Q: The target is FAD assembly factor SdhE from Salinisphaera: MKELDVLLERFVRSDYDALTESQHAEFVNLLNHEDPDLWVLMMGRAEPDNPVQAELLARIREFQRPPGT
The starting nanobody, numbered sequentially, is: QVQLVESGGGMVQPGGSLRLSCAASGFTGYSIVSSWVRRAPGKGPEWVSTILSRIDYTSYADSVKGRFTISRDNAKNTLYLQMNSLKPEDTALYYCARDTPISPGRTELHWGQGTQVTVSS

This is the structural model for those sequences.
């Protein structure tokens, strides 16, 4: 899924090296989802598994652009 | 059962080069994240480099940036570390580590036995 790949790439290039050990571990877990499941988590349409994942998803969403007006 | 076997270590002079390999066997999956970690004599483990599977991204410790290159060959299920401009402080036992899927949203970290790199004049 190209939109998901672009979003993840932007996040990784900006933030990956600065994550804590627990955030790294949870990011690896997050990547072990099928694209449809990962996408609904990214869009806030599914509940995160834990608070660390919730914070990561919120930070990753910051790399989205607003929908066209 | 997952087995990781490192190879390519040896003795080199300062300024030399080595290429380490980490071959995986005994499993059907792939790694989500792969890393090299080293342990110098009398010291604890030091992270060296990481490569992601899904995103084309590599990361390096400051001490090795510009000298070391992590890569992988998915067809051979093998992780590599190209080490150039080697220094005496790079002397260590080098381990590969690979995060593999267990179930959706869960991974397990596997380690190899290590390969020795010695940089000495």
């Amino acid at each position: 899924m190209k939109e998901l790949d672009v979003l993840l790439e932007r996040f990784v290039r900006s933030d990956y090296d600065a994550l804590t050990e627990s955030q790294h571990a949870e990011f690896v877990n997050l990547l072990n989802h099928e694209d449809p499941d990962l996408w609904v988590l990214m869009m806030g349409r599914a509940e995160p598994d834990n608070p660390v994942q919730a914070e990561l998803l919120a930070r990753i969403r910051e790399f989205q652009r607003p929908p066209g007006t | 059962q997952v087995q990781l076997v490192e190879s390519g270590g040896g003795m080199v002079q300062p300024g030399g080069s080595l290429r380490l390999s980490c071959a995986a066997s005994g499993f059907t999956g792939y790694s989500i994240v792969s890393s090299w970690v080293r342990r110098a004599p009398g010291k604890g483990p030091e992270w060296v480099s990481t490569i992601l599977s899904r995103i084309d991204y590599t990361s390096y410790a400051d001490s090795v940036k510009g000298r070391f290159t992590i890569s992988r060959d998915n067809a051979k299920n093998t992780l590599y570390l190209q080490m150039n401009s080697l220094k005496p402080e790079d002397t260590a036992l080098y381990y590969c580590a690979r995060d593999t899927p267990i179930s959706p949203g869960r991974t397990e970290l596997h380690w190899g036995q290590g390969t020795q790199v010695t940089v000495s004049s």

A: Every structure and outcome here reflects a computed view of the interface, not a measurement.

Q: Does S59T/G105Y make the binder–target association less stable?

A: Yes, predicted association becomes much less stable, with no reliable placement of the binder. Originally, binder Ser59 hydrogen-bonds to target Asp17, and binder Gly105 bonds backbone to backbone with target Asn32. That close approach may need glycine's small size and flexibility, though neither replacement is tested alone.

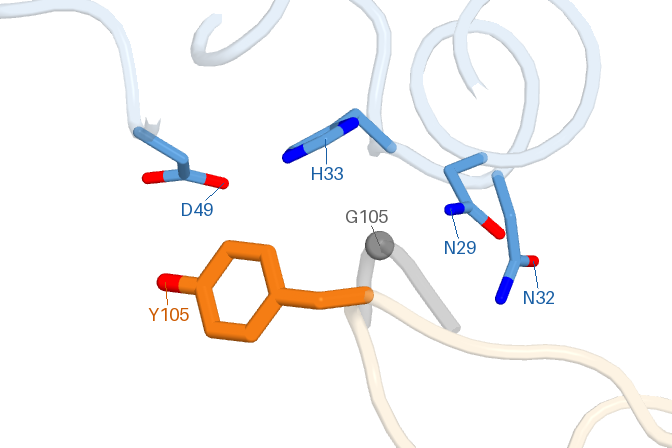
G105Y overlaid on the earlier pose near target Asn32 and His33, with the old residue gray, the new orange and the target blue. Throughout, dashed lines are the polar contacts of just the one model drawn; the text counts only contacts that most of the models share.

Q: Does D56N/G105L lose or gain affinity relative to the running best?

A: It loses much of its predicted affinity. Binder Asp56 and Gly105 make backbone hydrogen bonds to target Arg13 and Asn32 respectively, while the variant has no dependable pose. A second setback involving Gly105 suggests that bulk is unwelcome there.

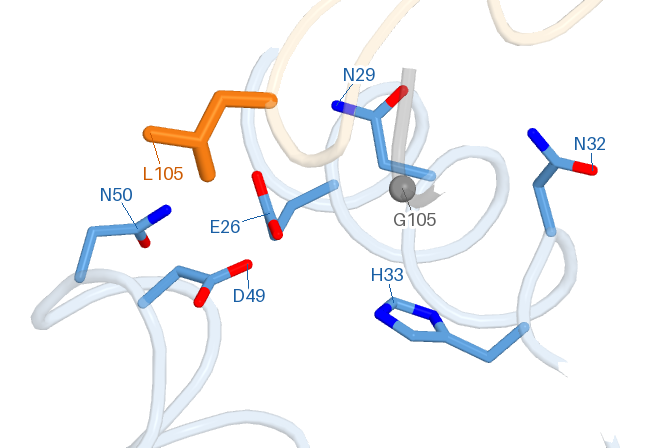
G105L overlaid on the earlier pose, near target Asn29, Asn32 and His33.

Q: Should P101Q/R106N be considered a gain-of-binding variant?

A: No, predicted binding drops sharply, and the pose becomes uncertain. Binder Pro101 only grazes target Asn32, to which binder Arg106 makes a backbone hydrogen bond. These contacts don't explain the loss, although proline's rigidity may help shape the CDR3 loop.

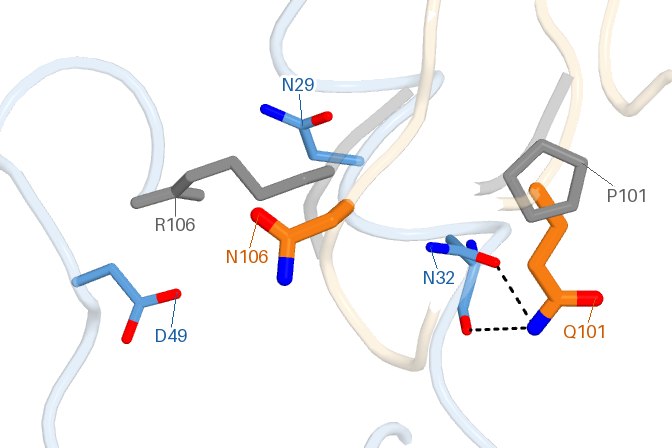
P101Q/R106N beside target Asn29, Asn32 and Asp49.

Q: Would swapping the running best for R54L/P101N improve our hit?

A: No, a large setback is predicted, with no clear docking position. Binder Arg54 forms salt bridges with target Asp5 and Asp35 and rests against target Leu8. Leucine could offer the nonpolar contact but cannot pair with the acids. Losing the proline may also contribute.

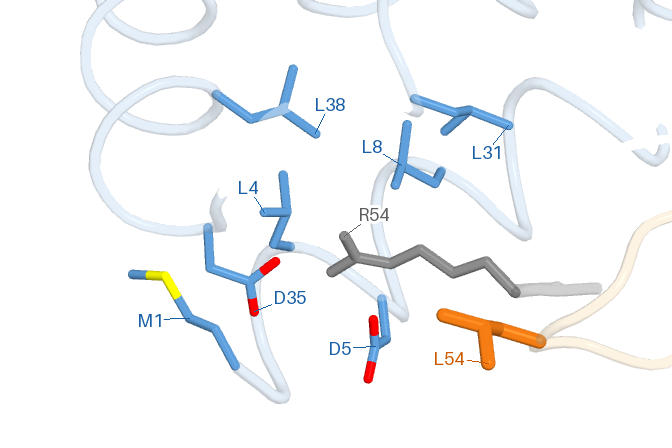
R54L overlaid on the earlier pose, among target Asp5, Leu8 and Asp35.

Q: Does D56G/P101Y destabilize the association?

A: Yes, the modelled association is far less stable, and new contacts cannot be assigned. Binder Asp56's backbone bond to target Arg13 and binder Pro101's faint touch on target Asn32 offer little explanation. Adding glycine and removing proline could loosen both loops.

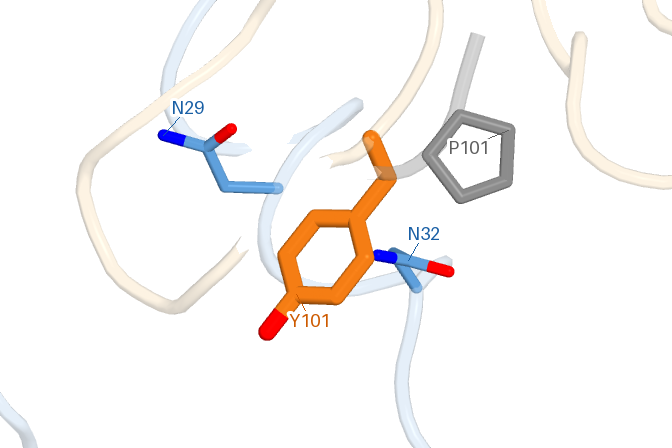
P101Y overlaid on the earlier pose, near target Asn29 and Asn32.

Q: Does L52K/R54L lose or gain affinity?

A: It is predicted to lose heavily, and finds no convincing pose. Binder Leu52 lies against target Val12 and Tyr16, a hydrophobic patch where burying lysine's charge is probably costly. The binder also gives up the arginine that pairs with target Asp5 and Asp35.

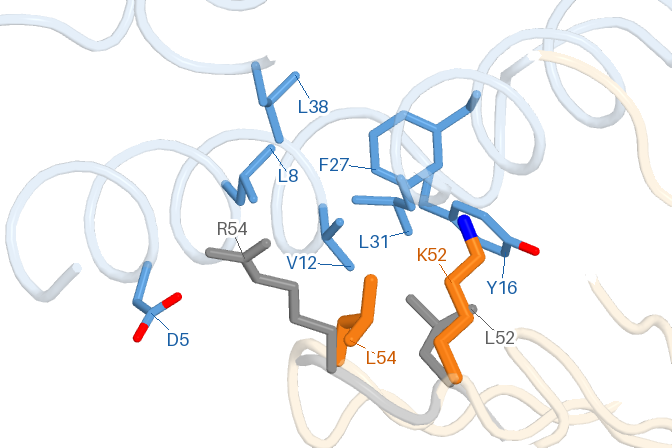
L52K/R54L overlaid on the earlier pose, near target Asp5, Val12 and Tyr16.

Q: Is I32P/R106N a gain-of-binding variant?

A: No, computed binding is much weaker. Binder Ile32 touches target Val28, Leu31 and Asn32, and binder Arg106 has its backbone bond to that same asparagine. The variant cannot be placed reliably, so the contacts don't reveal which replacement hurts.

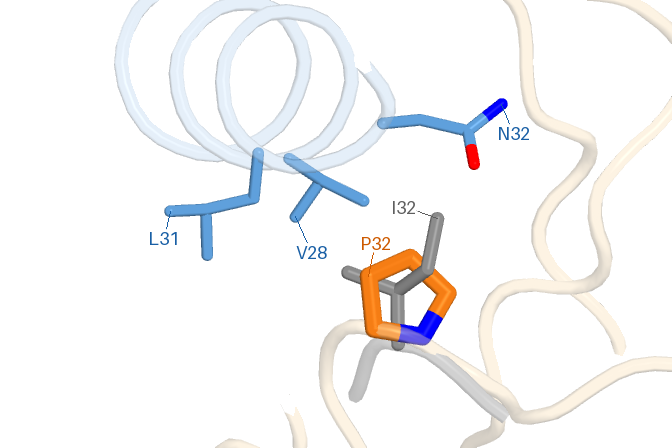
I32P beside target Val28, Leu31 and Asn32.

Q: Would switching to I32Y/Y57F improve our hit?

A: No, it is a predicted setback, though milder than the earlier ones, and its pose is uncertain. Binder Tyr57 lies against target Val12, Arg13 and Tyr16 and hydrogen-bonds to target Asp17. Phenylalanine keeps the ring but lacks the hydroxyl, while tyrosine may crowd the space that binder Ile32 fills. The starting design remains the running best.

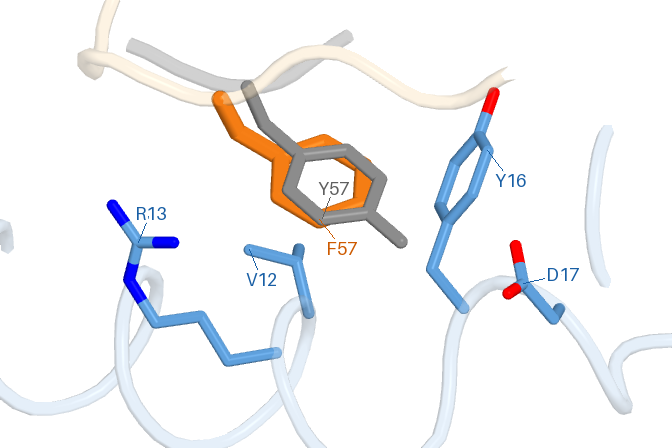
Y57F beside target Val12, Arg13, Tyr16 and Asp17.

Q: Does D99Y/R106L make the association less stable?

A: No, predicted association becomes far more stable, making this the running best. Binder Asp99 touches only target Val28, whereas Tyr99 also reaches target His24. An aromatic ring plausibly suits that surface better than a carboxylate does. Binder Leu106 keeps the backbone bond to target Asn32. The replacements arrive together, so neither earns sole credit.

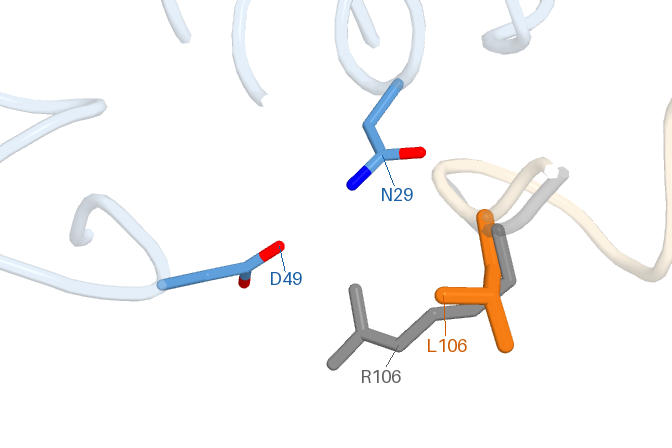
R106L beside target Asn29 and Asp49.

Q: Does I32P/P101Y lose or gain affinity relative to this new running best?

A: It loses substantially in the prediction. Binder Pro32 keeps target Val28 and Leu31 but gives up target Asn32, which binder Tyr101 meets more fully than proline does. Elsewhere, binder Ile55 loses contact with target Val12 and Leu31, suggesting a shift that costs hydrophobic packing.

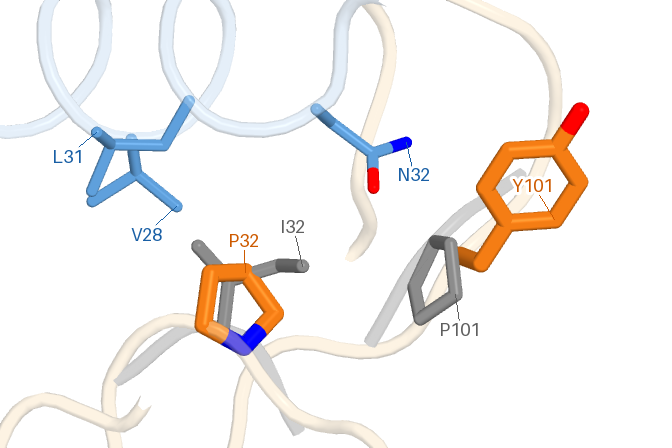
I32P/P101Y beside target Val28, Leu31 and Asn32.

Q: Should I32P/L52I count as a gain-of-binding variant?

A: Yes, it gains predicted binding and becomes the running best. Binder Pro32 again keeps target Val28 and Leu31 without Asn32, and binder Ile52, like leucine, meets target Val12 and Tyr16. Binder Tyr99 adds a hydrogen bond to target His24, and binder Ile55 trades target Leu31 for Asp5. The hydrogen bonds from binder Asp56 and Tyr57 to target Arg13 and Asp17 disappear, so they look dispensable. Since Pro32 is tolerated here, its earlier setbacks may stem from the accompanying replacements.

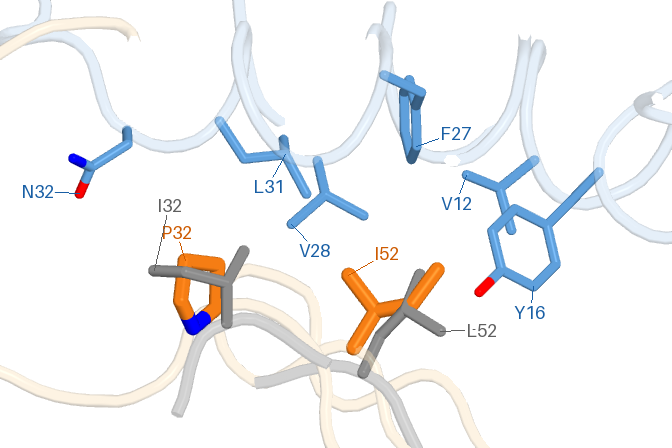
I32P/L52I beside target Val12, Tyr16, Val28 and Leu31.

Q: Would swapping the running best for R54Y/Y57V be an improvement?

A: No, a major setback is expected, with no trustworthy pose. Tyrosine cannot reproduce binder Arg54's salt bridges to target Asp5 and Asp35, and valine probably covers less of target Val12 and Tyr16 than binder Tyr57 does. Either could be responsible.

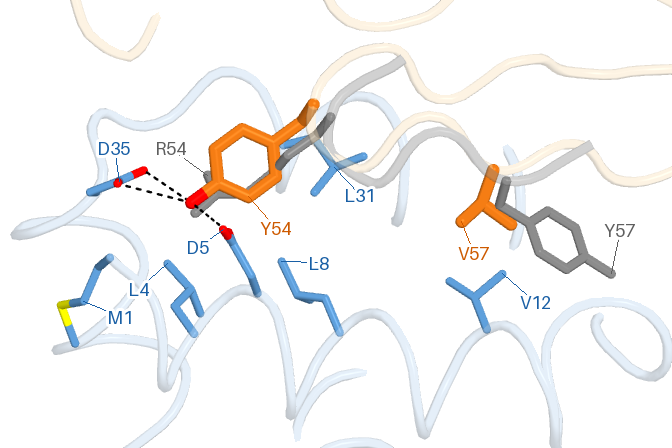
R54Y/Y57V near target Asp5, Leu8, Val12 and Asp35.

Q: Does I52F/L106N make the association less stable?

A: Yes, it is computed to be much less stable. Binder Phe52 adds target Phe27 and Leu31 to isoleucine's contacts, and binder Asn106 keeps the backbone bond to target Asn32. Binder Asp56 regains target Arg13, while binder Ile55 loses target Asp5. The contacts don't explain so large a drop. The ring may fit awkwardly, or leucine may suit position 106 better.

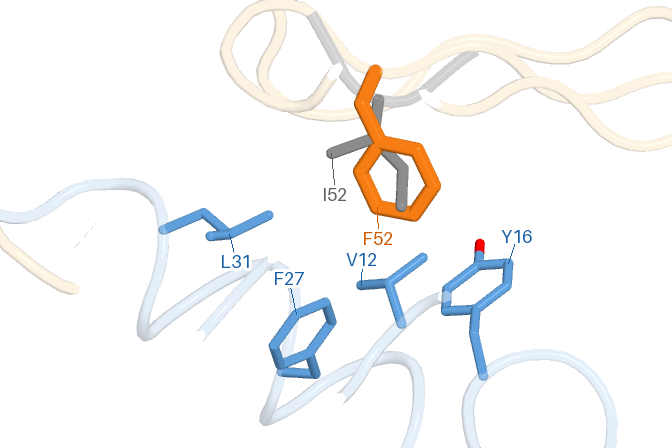
I52F among target Val12, Tyr16, Phe27 and Leu31.

Q: Does Y99L/L106Q lose or gain affinity?

A: Predicted affinity falls steeply, leaving the binder's position unresolved. Leucine lacks the ring and hydroxyl with which binder Tyr99 can cover target His24 and Val28 and bond to the histidine. Glutamine could in principle keep binder Leu106's backbone bond, but may share the blame.

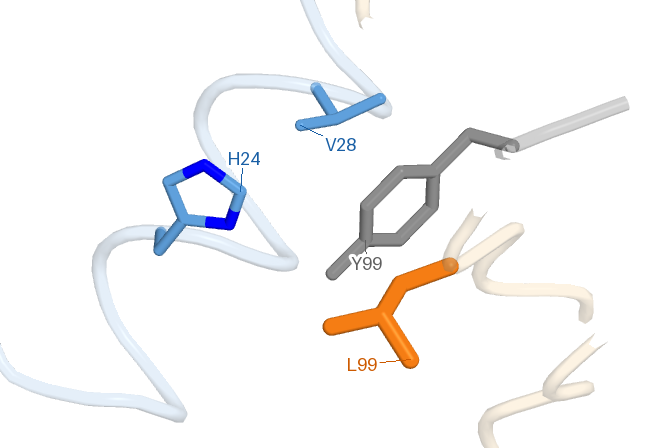
Y99L overlaid on the earlier pose, beside target His24 and Val28.

Q: Should V33I/T50Y be considered a gain-of-binding variant?

A: No, modelled binding is far weaker. Binder Val33 touches target Val28, and isoleucine adds target Tyr16, Phe27 and Leu31. Binder Tyr50 keeps threonine's contact with target Tyr16 and adds a hydrogen bond to target Asp17. However, binder Ile52 loses target Tyr16, and binder Tyr99 loses target His24 entirely. The larger side chains seem to displace more useful contacts.

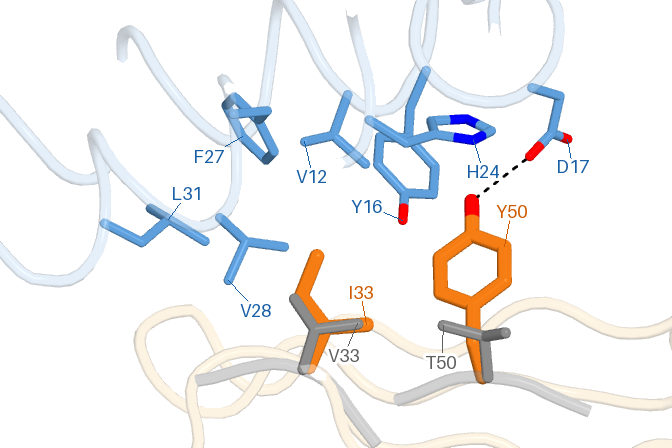
V33I/T50Y near target Tyr16, Asp17, Phe27 and Val28.

Q: Would adopting R54S/Y99E improve our hit?

A: No, it is a large predicted setback, without a credible pose. Serine cannot form binder Arg54's salt bridges to target Asp5 and Asp35, and glutamate puts a charge where binder Tyr99's ring meets target His24 and Val28. Both changes plausibly hurt.

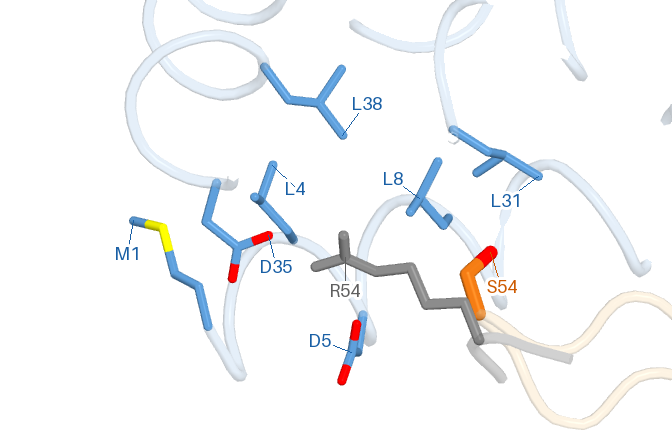
R54S overlaid on the earlier pose, among target Leu4, Asp5, Leu8 and Asp35.

Q: Which design is best overall?

A: The one carrying I32P/L52I/D99Y/R106L is predicted to bind far better than the start, with moderate confidence in its interface. Its sequence is: QVQLVESGGGMVQPGGSLRLSCAASGFTGYSPVSSWVRRAPGKGPEWVSTIISRIDYTSYADSVKGRFTISRDNAKNTLYLQMNSLKPEDTALYYCARYTPISPGLTELHWGQGTQVTVSS

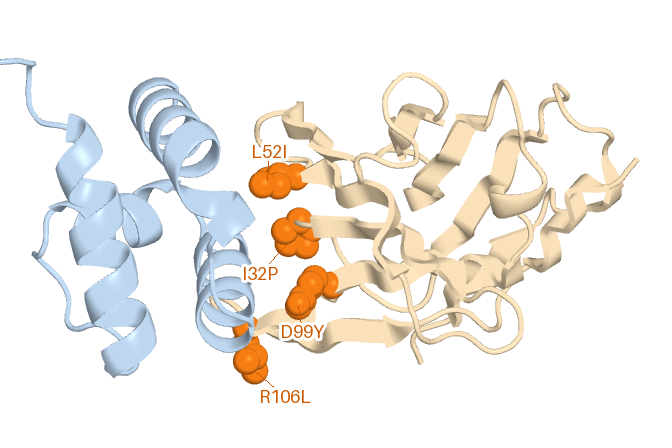
The final complex, with the target pale blue, the binder pale orange and the changed side chains as orange spheres.

Q: What does this target want from a binder?

A: In the binder's CDR2, the predictions favor positively charged Arg54, paired with target Asp5 and Asp35 and lying against target Leu4 and Leu8. They also favor aliphatic Ile52 and Ile55 and aromatic Tyr57 along the target surface from Leu8 to Tyr16. In CDR1, compact, nonpolar Pro32 and Val33 together cover target Val28 and Leu31.

In CDR3, they favor aromatic Tyr99 against target His24 and Val28, together with Leu106. Binder Ser103, Gly105 and Leu106 hold target Asn32 through backbone hydrogen bonds, and binder Thr107 bonds to target Asn29.

They disfavor binders that replace Arg54, Pro101 or Gly105, put a charge or ring at 52, carry an amide side chain at 106, or enlarge 33 and 50 together. Every design pairs its replacements, so these preferences are inferences, and extra contacts alone do not ensure better predicted binding.